A tyrosine on a helix, with a glutamate and an arginine close by, is the most distinctive residue of this site on molybdenum cofactor biosynthesis protein MoaE from Enterococcus. The binder is a 120-residue nanobody. All structures and binding outcomes here come from a computer model that judges predicted interfaces, and none is measured.

Target sequence: MANIRLQKEPIDIATESDRLRSPFVGGIVTFSGTVREWTGDQQTAAIDYTAYEGMAQKEMQRLVEEIQTKQLSITLIHRIGRLQPMETAVFIGVAAPHRQAAFVACEYIIDRLKERVPIWKKEIAPNLAQEDI

Starting nanobody: QVQLQESGGGLVQAGGSLRLSCAASGSLSFILREGWYRQAPGKQRELVAAIILRVLAEYANSVKGRFTISRDNAANTVYLQMNSLKPEDTAVYYCNVKPTYRSTPAQDYWGQGTQVTVSS

Folding the sequences together gives this model.
Amino acid sequence: MANIRLQKEPIDIATESDRLRSPFVGGIVTFSGTVREWTGDQQTAAIDYTAYEGMAQKEMQRLVEEIQTKQLSITLIHRIGRLQPMETAVFIGVAAPHRQAAFVACEYIIDRLKERVPIWKKEIAPNLAQEDI
Amino acid sequence: QVQLQESGGGLVQAGGSLRLSCAASGSLSFILREGWYRQAPGKQRELVAAIILRVLAEYANSVKGRFTISRDNAANTVYLQMNSLKPEDTAVYYCNVKPTYRSTPAQDYWGQGTQVTVSS
Repeated sequence: MANIRLQKEPIDIATESDRLRSPFVGGIVTFSGTVREWTGDQQTAAIDYTAYEGMAQKEMQRLVEEIQTKQLSITLIHRIGRLQPMETAVFIGVAAPHRQAAFVACEYIIDRLKERVPIWKKEIAPNLAQEDI
Repeated sequence: QVQLQESGGGLVQAGGSLRLSCAASGSLSFILREGWYRQAPGKQRELVAAIILRVLAEYANSVKGRFTISRDNAANTVYLQMNSLKPEDTAVYYCNVKPTYRSTPAQDYWGQGTQVTVSS
């Protein structure tokens, strides 16, 4: 079973995590990619995520389908729009009979998502330093 | 480049066992899927068993419980243990490896095939 989407609304991580439970699942691995306010000495006021939404949805589906089996339940949700620091931009949940497959699949998904899916981010700087940019 | 060398095929009576081996030469950075397909005369090639991401085994319904796929990482070799063989298992068996790469297309690699014949 796979639950794969783009969404503008904040991700309800608790609900999405609970949906992965089943009597056949012995391991759930989740990954949350969050917005950092500080990267070294650079401050981020917000991040704008944009996507070629039709293509991004298709590529997210293809990515999951490459590893999907009856043994795996996979959730992949990426936000679009403007996000504030500490908000979750991407949530991945993988449920499997045993933990090793959940870890391996989760890592595969996030790595390929960053490489293949046409979702772009633009970091928005605080107004105080606009002349320096 | 990767080259695949199958071995272990042959003639066996129904109820018997065979173990197929597929040794890979060359360097594989990332393996998405590796496994075995078979093709009987007059039929299309079908999946028999695969290992996905080196950890998830998948089997065709017709071989579940009789066949086991496994991998020896040190020898870079994939095995198919075939037990309780039936005449319906008669086919040419092909090893397949599908690597995955960051931005470049992954190209499947195939062995030359090994014949398995199961007599009544």

Residues are numbered sequentially along each chain, not by an antibody scheme. Each trial alters the current lead, the best design up to that point.

## Trial 1: position 98

The starting nanobody has no reliable pose, so its CDR3 residue Lys98 has no known contacts. What does Lys98→Arg do?

Prediction: The variant is far more likely to bind, by the model, and becomes the current lead. A defined pose appears, with Arg98 hydrogen bonding to the backbone of target Glu66. Arginine's longer reach and broad guanidinium group probably make that bond easier to form.

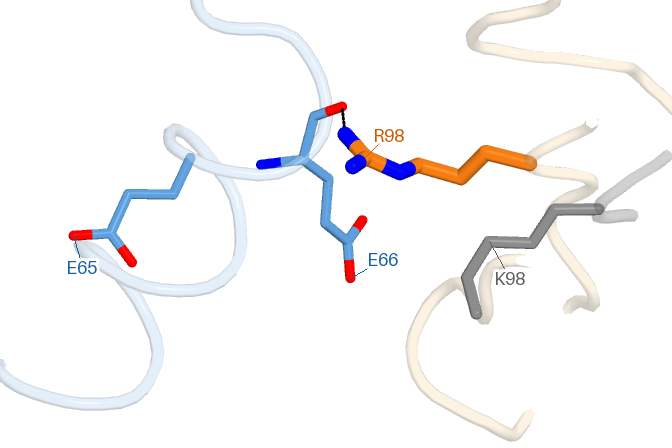
Lys98→Arg near target Glu65 and Glu66, with the old side chain gray, the new one orange and target residues blue. In every panel, a dashed line is a polar contact in that particular model; a bond that most other predictions lack is treated as absent in the text.

## Trial 2: position 53

Leu53 in the binder's CDR2 rests against target Ile67, Val104 and Ala105. How does Leu53→Pro fare?

Prediction: It ranks far lower, and the model cannot place the nanobody with confidence. Proline probably fills this hydrophobic patch poorly and may also distort the loop.

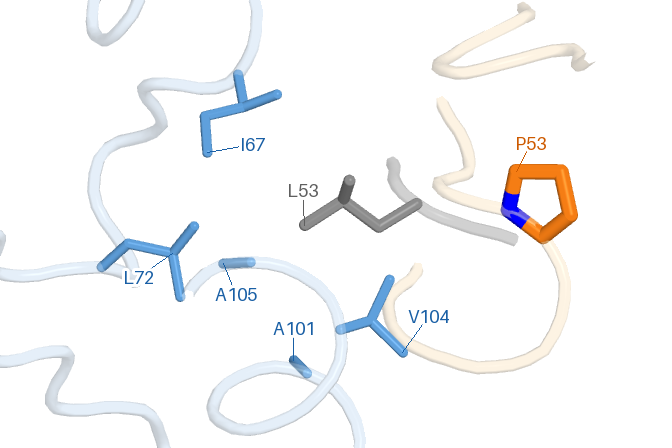
Leu53→Pro, overlaid on the lead's pose, with target Ile67, Val104 and Ala105.

## Trial 3: position 52

The binder's Ile52, also in CDR2, only grazes target Ile67 and Thr69. What follows from Ile52→Leu?

Prediction: Predicted binding is weaker. Leu52 sits more fully against both residues, but binder Thr100 loses its hydrogen bond to target Arg112. Closer packing here may shift the nanobody at CDR3's expense.

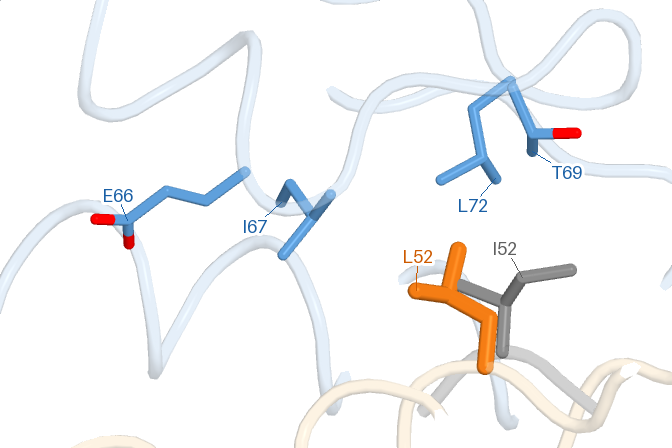
Ile52→Leu beside target Ile67 and Thr69.

## Trial 4: position 98

Binder Arg98 hydrogen bonds to the backbone of target Glu66. What happens with Arg98→Tyr?

Prediction: This variant comes out behind. Tyr98 leans on Glu66 without making the hydrogen bond, and the link from binder Thr100 to target Arg112 also disappears. A neutral ring seems a poor substitute for a positive donor beside this acidic helix.

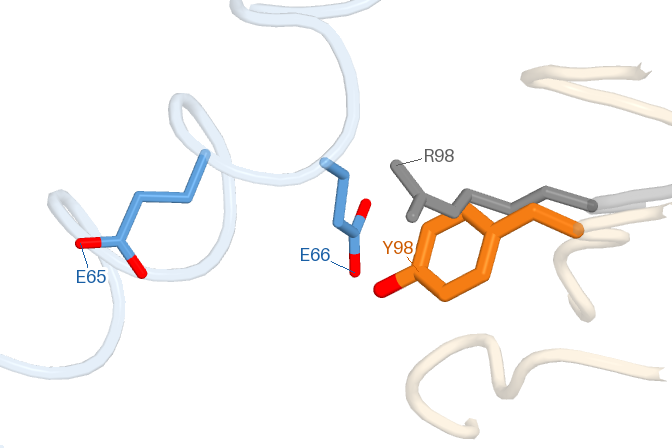
Arg98→Tyr beside target Glu65 and Glu66.

## Trial 5: position 56

Leu56 in CDR2 nestles among target Gln71, Leu72, Pro97 and Ala101. Where does Leu56→Ser leave the design?

Prediction: It is much less likely to bind, by the model, and no dependable pose remains. Small, polar serine would presumably leave this largely nonpolar hollow unfilled.

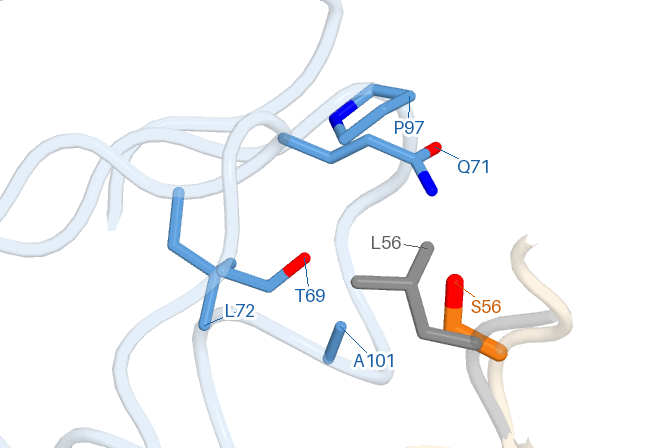
Leu56→Ser, overlaid on the lead's pose, with target Gln71, Leu72, Pro97 and Ala101.

## Trial 6: positions 53 and 98

Binder Leu53 covers target Ile67, Val104 and Ala105, while Arg98 bonds to the target's Glu66 backbone. What is the effect of Leu53→Glu/Arg98→Leu?

Prediction: The pair falls far behind, with no settled pose. Glutamate would put a charge on a greasy surface, and leucine's side chain cannot donate a hydrogen bond. Either could be responsible.

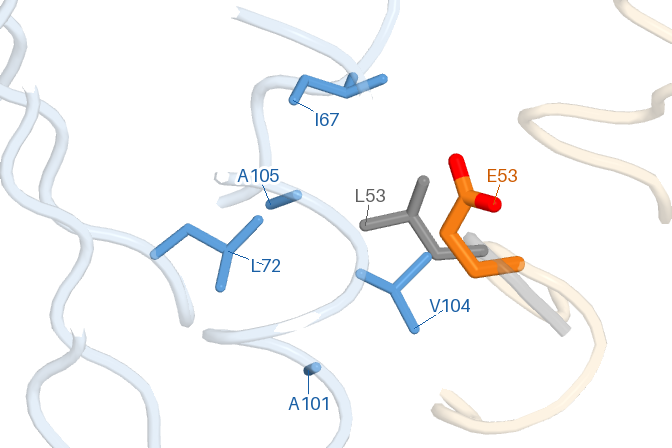
Leu53→Glu, overlaid on the lead's pose, with target Ile67, Val104 and Ala105.

## Trial 7: positions 56 and 105

Binder Leu56 occupies the hollow by target Leu72 and Pro97, and Pro105 in CDR3 lies against target Arg62 and Arg116. How does Leu56→Phe/Pro105→Ile compare?

Prediction: Predicted binding is much weaker, and the placement becomes uncertain. Phenylalanine may be too bulky for the hollow, or CDR3 may need proline's rigidity; the trial cannot separate the two.

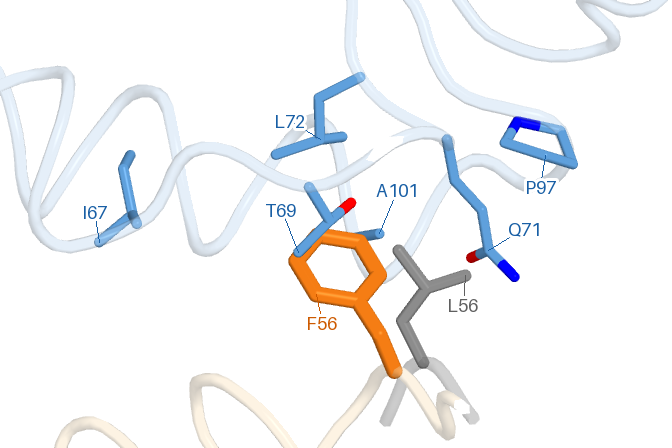
Leu56→Phe among target Gln71, Leu72, Pro97 and Ala101.

## Trial 8: positions 33 and 106

Arg33 in CDR1 just brushes target Gln68. Ala106 in CDR3 touches target Glu66 and hydrogen bonds to it through its own backbone. What comes of Arg33→Pro/Ala106→Ser?

Prediction: The design ranks far lower and loses its clear pose. The contacts do little to explain so large a drop, though proline might disrupt the nanobody's backbone at the end of CDR1.

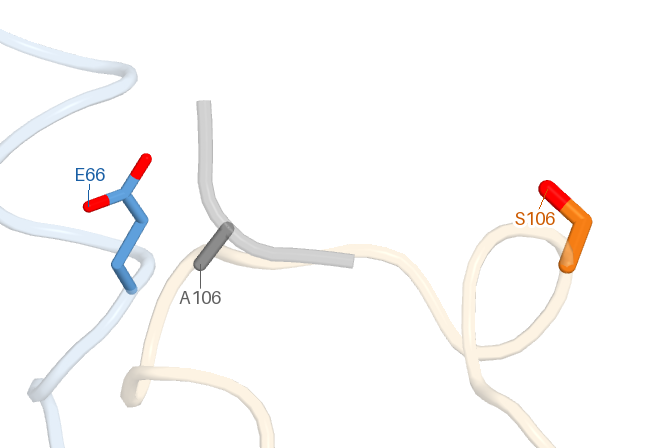
Ala106→Ser, overlaid on the lead's pose, with target Glu66.

## Trial 9: positions 98 and 106

Binder Arg98 and Ala106 both hydrogen bond with target Glu66. What does Arg98→Lys/Ala106→Met do?

Prediction: This variant is far less likely to bind, by the model, and has no trustworthy pose. It amounts to the starting sequence plus Met106, so losing arginine may be explanation enough. Methionine's own effect is unknown.

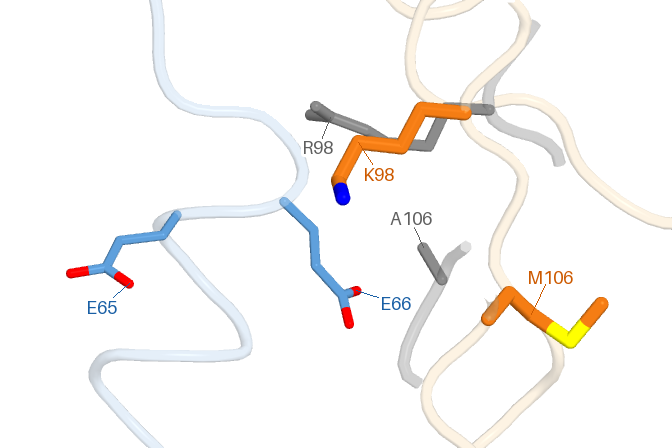
Arg98→Lys/Ala106→Met, overlaid on the lead's pose, with target Glu65 and Glu66.

## Trial 10: position 53

Binder Leu53 sits on target Ile67, Val104 and Ala105. How does the patch take Leu53→Phe?

Prediction: The variant is predicted to bind more weakly. Phe53 keeps the pose and touches the same residues, so the contact pattern does not explain the drop. Hydrophobic character seems to preserve the docking, while leucine's shape probably fits better than a rigid ring.

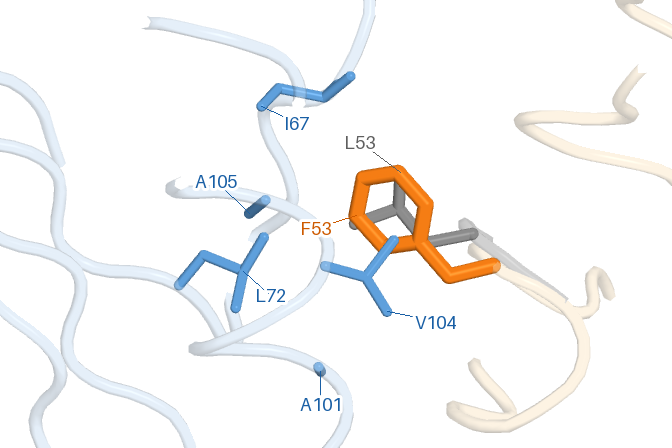
Leu53→Phe against target Ile67, Val104 and Ala105.

## Trial 11: position 58

Glu58 in CDR2 hydrogen bonds to target Thr69. What results from Glu58→Asp?

Prediction: The ranking is essentially unchanged, and the current lead stays. Asp58 makes the same bond, and binder Ile52 settles against target Ile67. Either acid apparently reaches the threonine.

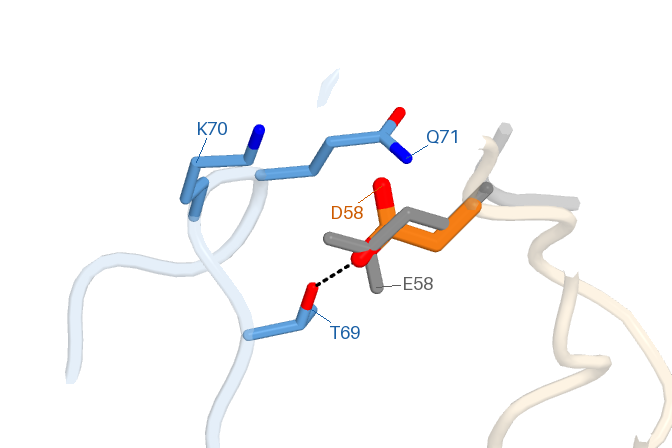
Glu58→Asp beside target Thr69, Lys70 and Gln71.

## Trial 12: position 56

Binder Leu56 contacts target Gln71, Leu72, Pro97 and Ala101. What about Leu56→Lys?

Prediction: It comes out far behind, without a credible pose. Lysine has ample length, but burying its charge here is probably costly. Together with serine, it suggests that the hollow needs a nonpolar occupant.

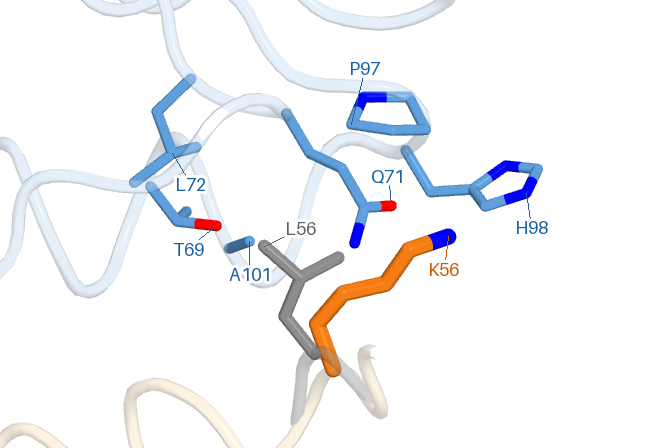
Leu56→Lys, overlaid on the lead's pose, with target Gln71, Leu72, Pro97 and Ala101.

## Trial 13: position 52

Binder Ile52 makes light contact with target Ile67 and Thr69. How does Ile52→Met perform?

Prediction: It ranks lower. Like leucine, methionine presses closer to both residues while the bond from binder Thr100 to target Arg112 is lost. Isoleucine's branching next to the backbone may help keep the loops aligned with the target.

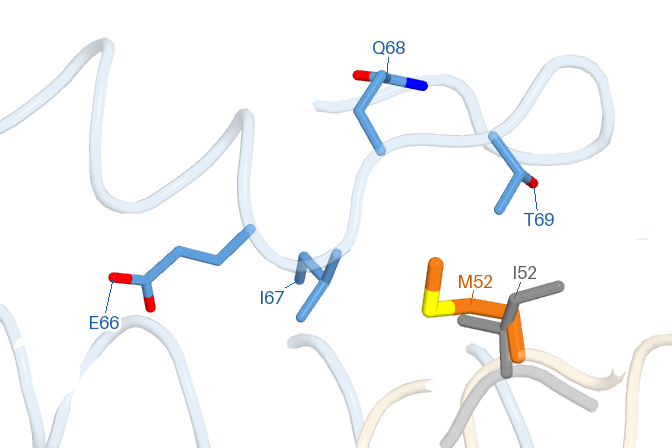
Ile52→Met beside target Ile67 and Thr69.

## Trial 14: positions 58 and 100

Binder Glu58 bonds to target Thr69. Thr100 in CDR3 hydrogen bonds to target Tyr108 and Arg112 and rests on the tyrosine. What does Glu58→Asp/Thr100→Ser bring?

Prediction: Predicted binding is stronger, and both changes enter the current lead. The new residues keep the same contacts. Since Asp58 alone made little difference, the gain probably comes from Ser100 or from the combination. Shedding a methyl group may let the hydroxyl sit more comfortably.

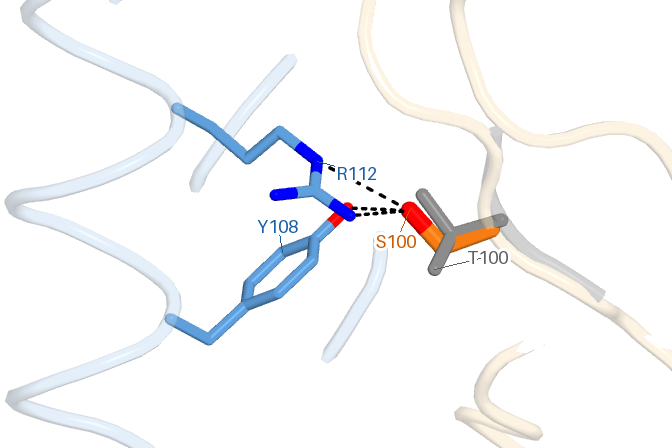
Thr100→Ser beside target Tyr108 and Arg112.

## Trial 15: positions 30 and 99

Phe30 in CDR1 lies against target Val104, while Pro99 in CDR3 has no consistent target contact. What is the outcome of Phe30→Arg/Pro99→Val?

Prediction: The variant comes out far ahead and becomes the current lead. Arg30 forms a salt bridge with target Glu107 and lies along Tyr108, although it also approaches the positive Arg112. Val99 still has no lasting contact. The salt bridge is a plausible reason, but valine could help by altering CDR3's shape, and neither change is tested alone.

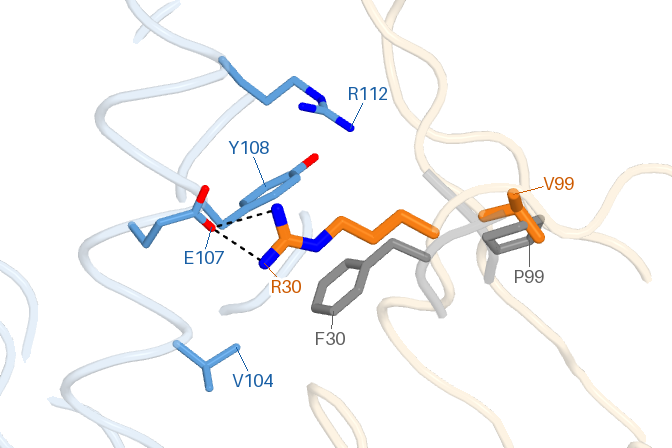
Phe30→Arg/Pro99→Val, with target Val104, Glu107, Tyr108 and Arg112.

## Trial 16: positions 30 and 98

Binder Arg30 pairs with target Glu107 and touches Tyr108, while Arg98 lies against target Glu66 and bonds to its backbone. How does Arg30→Phe/Arg98→Lys fare?

Prediction: The design is predicted to bind more weakly, so the current lead stays. Phe30 retains contact with Tyr108 but cannot form the salt bridge, and Lys98 only skims Glu66. Both losses may contribute. A pose survives, so Arg98 is not essential for docking in this background.

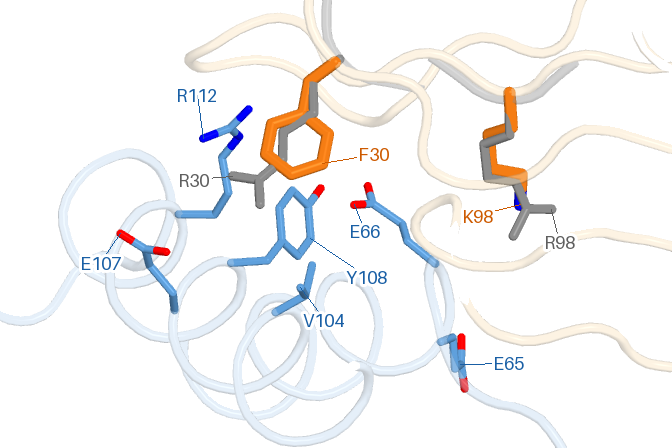
Arg30→Phe/Arg98→Lys, with target Glu66, Glu107, Tyr108 and Arg112.

## What the target favors

The best design overall comes from trial 15 and carries Phe30→Arg/Glu58→Asp/Lys98→Arg/Pro99→Val/Thr100→Ser. It ranks far above the start and has a confidently predicted interface.

Final nanobody: QVQLQESGGGLVQAGGSLRLSCAASGSLSRILREGWYRQAPGKQRELVAAIILRVLADYANSVKGRFTISRDNAANTVYLQMNSLKPEDTAVYYCNVRVSYRSTPAQDYWGQGTQVTVSS

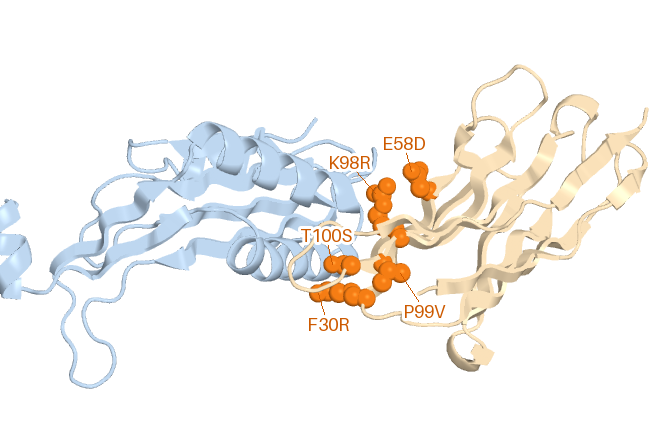
The whole final complex, with the target pale blue, the binder pale orange and side chains that differ from the start as orange spheres.

The predictions favor a hydrophobic core supplied by CDR2. Leucine is the preferred residue at binder position 53, over target Ile67, Val104 and Ala105, and at position 56, among target Gln71, Leu72, Pro97 and Ala101. Isoleucine suits position 52. Alongside, binder Ala57 and Tyr59 make backbone hydrogen bonds to target Gln71 and Lys70. An acid at position 58 bonds to target Thr69, and in the final design Asp58 also pairs with target Lys70.

Around that core, the model favors matched polar groups. Arginine at binder position 98 reaches the backbone of target Glu66, and serine at 100 bonds to target Tyr108 and Arg112. Arginine at 30, introduced with Val99, meets target Glu107. Binder Arg102 adds a salt bridge to target Glu115, though no trial probes it.

The predictions argue against proline or an aromatic ring at binder position 53, small polar or charged residues at 56, and replacing Arg98. They also disfavor tighter packing at position 52, which in both trials comes with the loss of a hydrogen bond to target Arg112.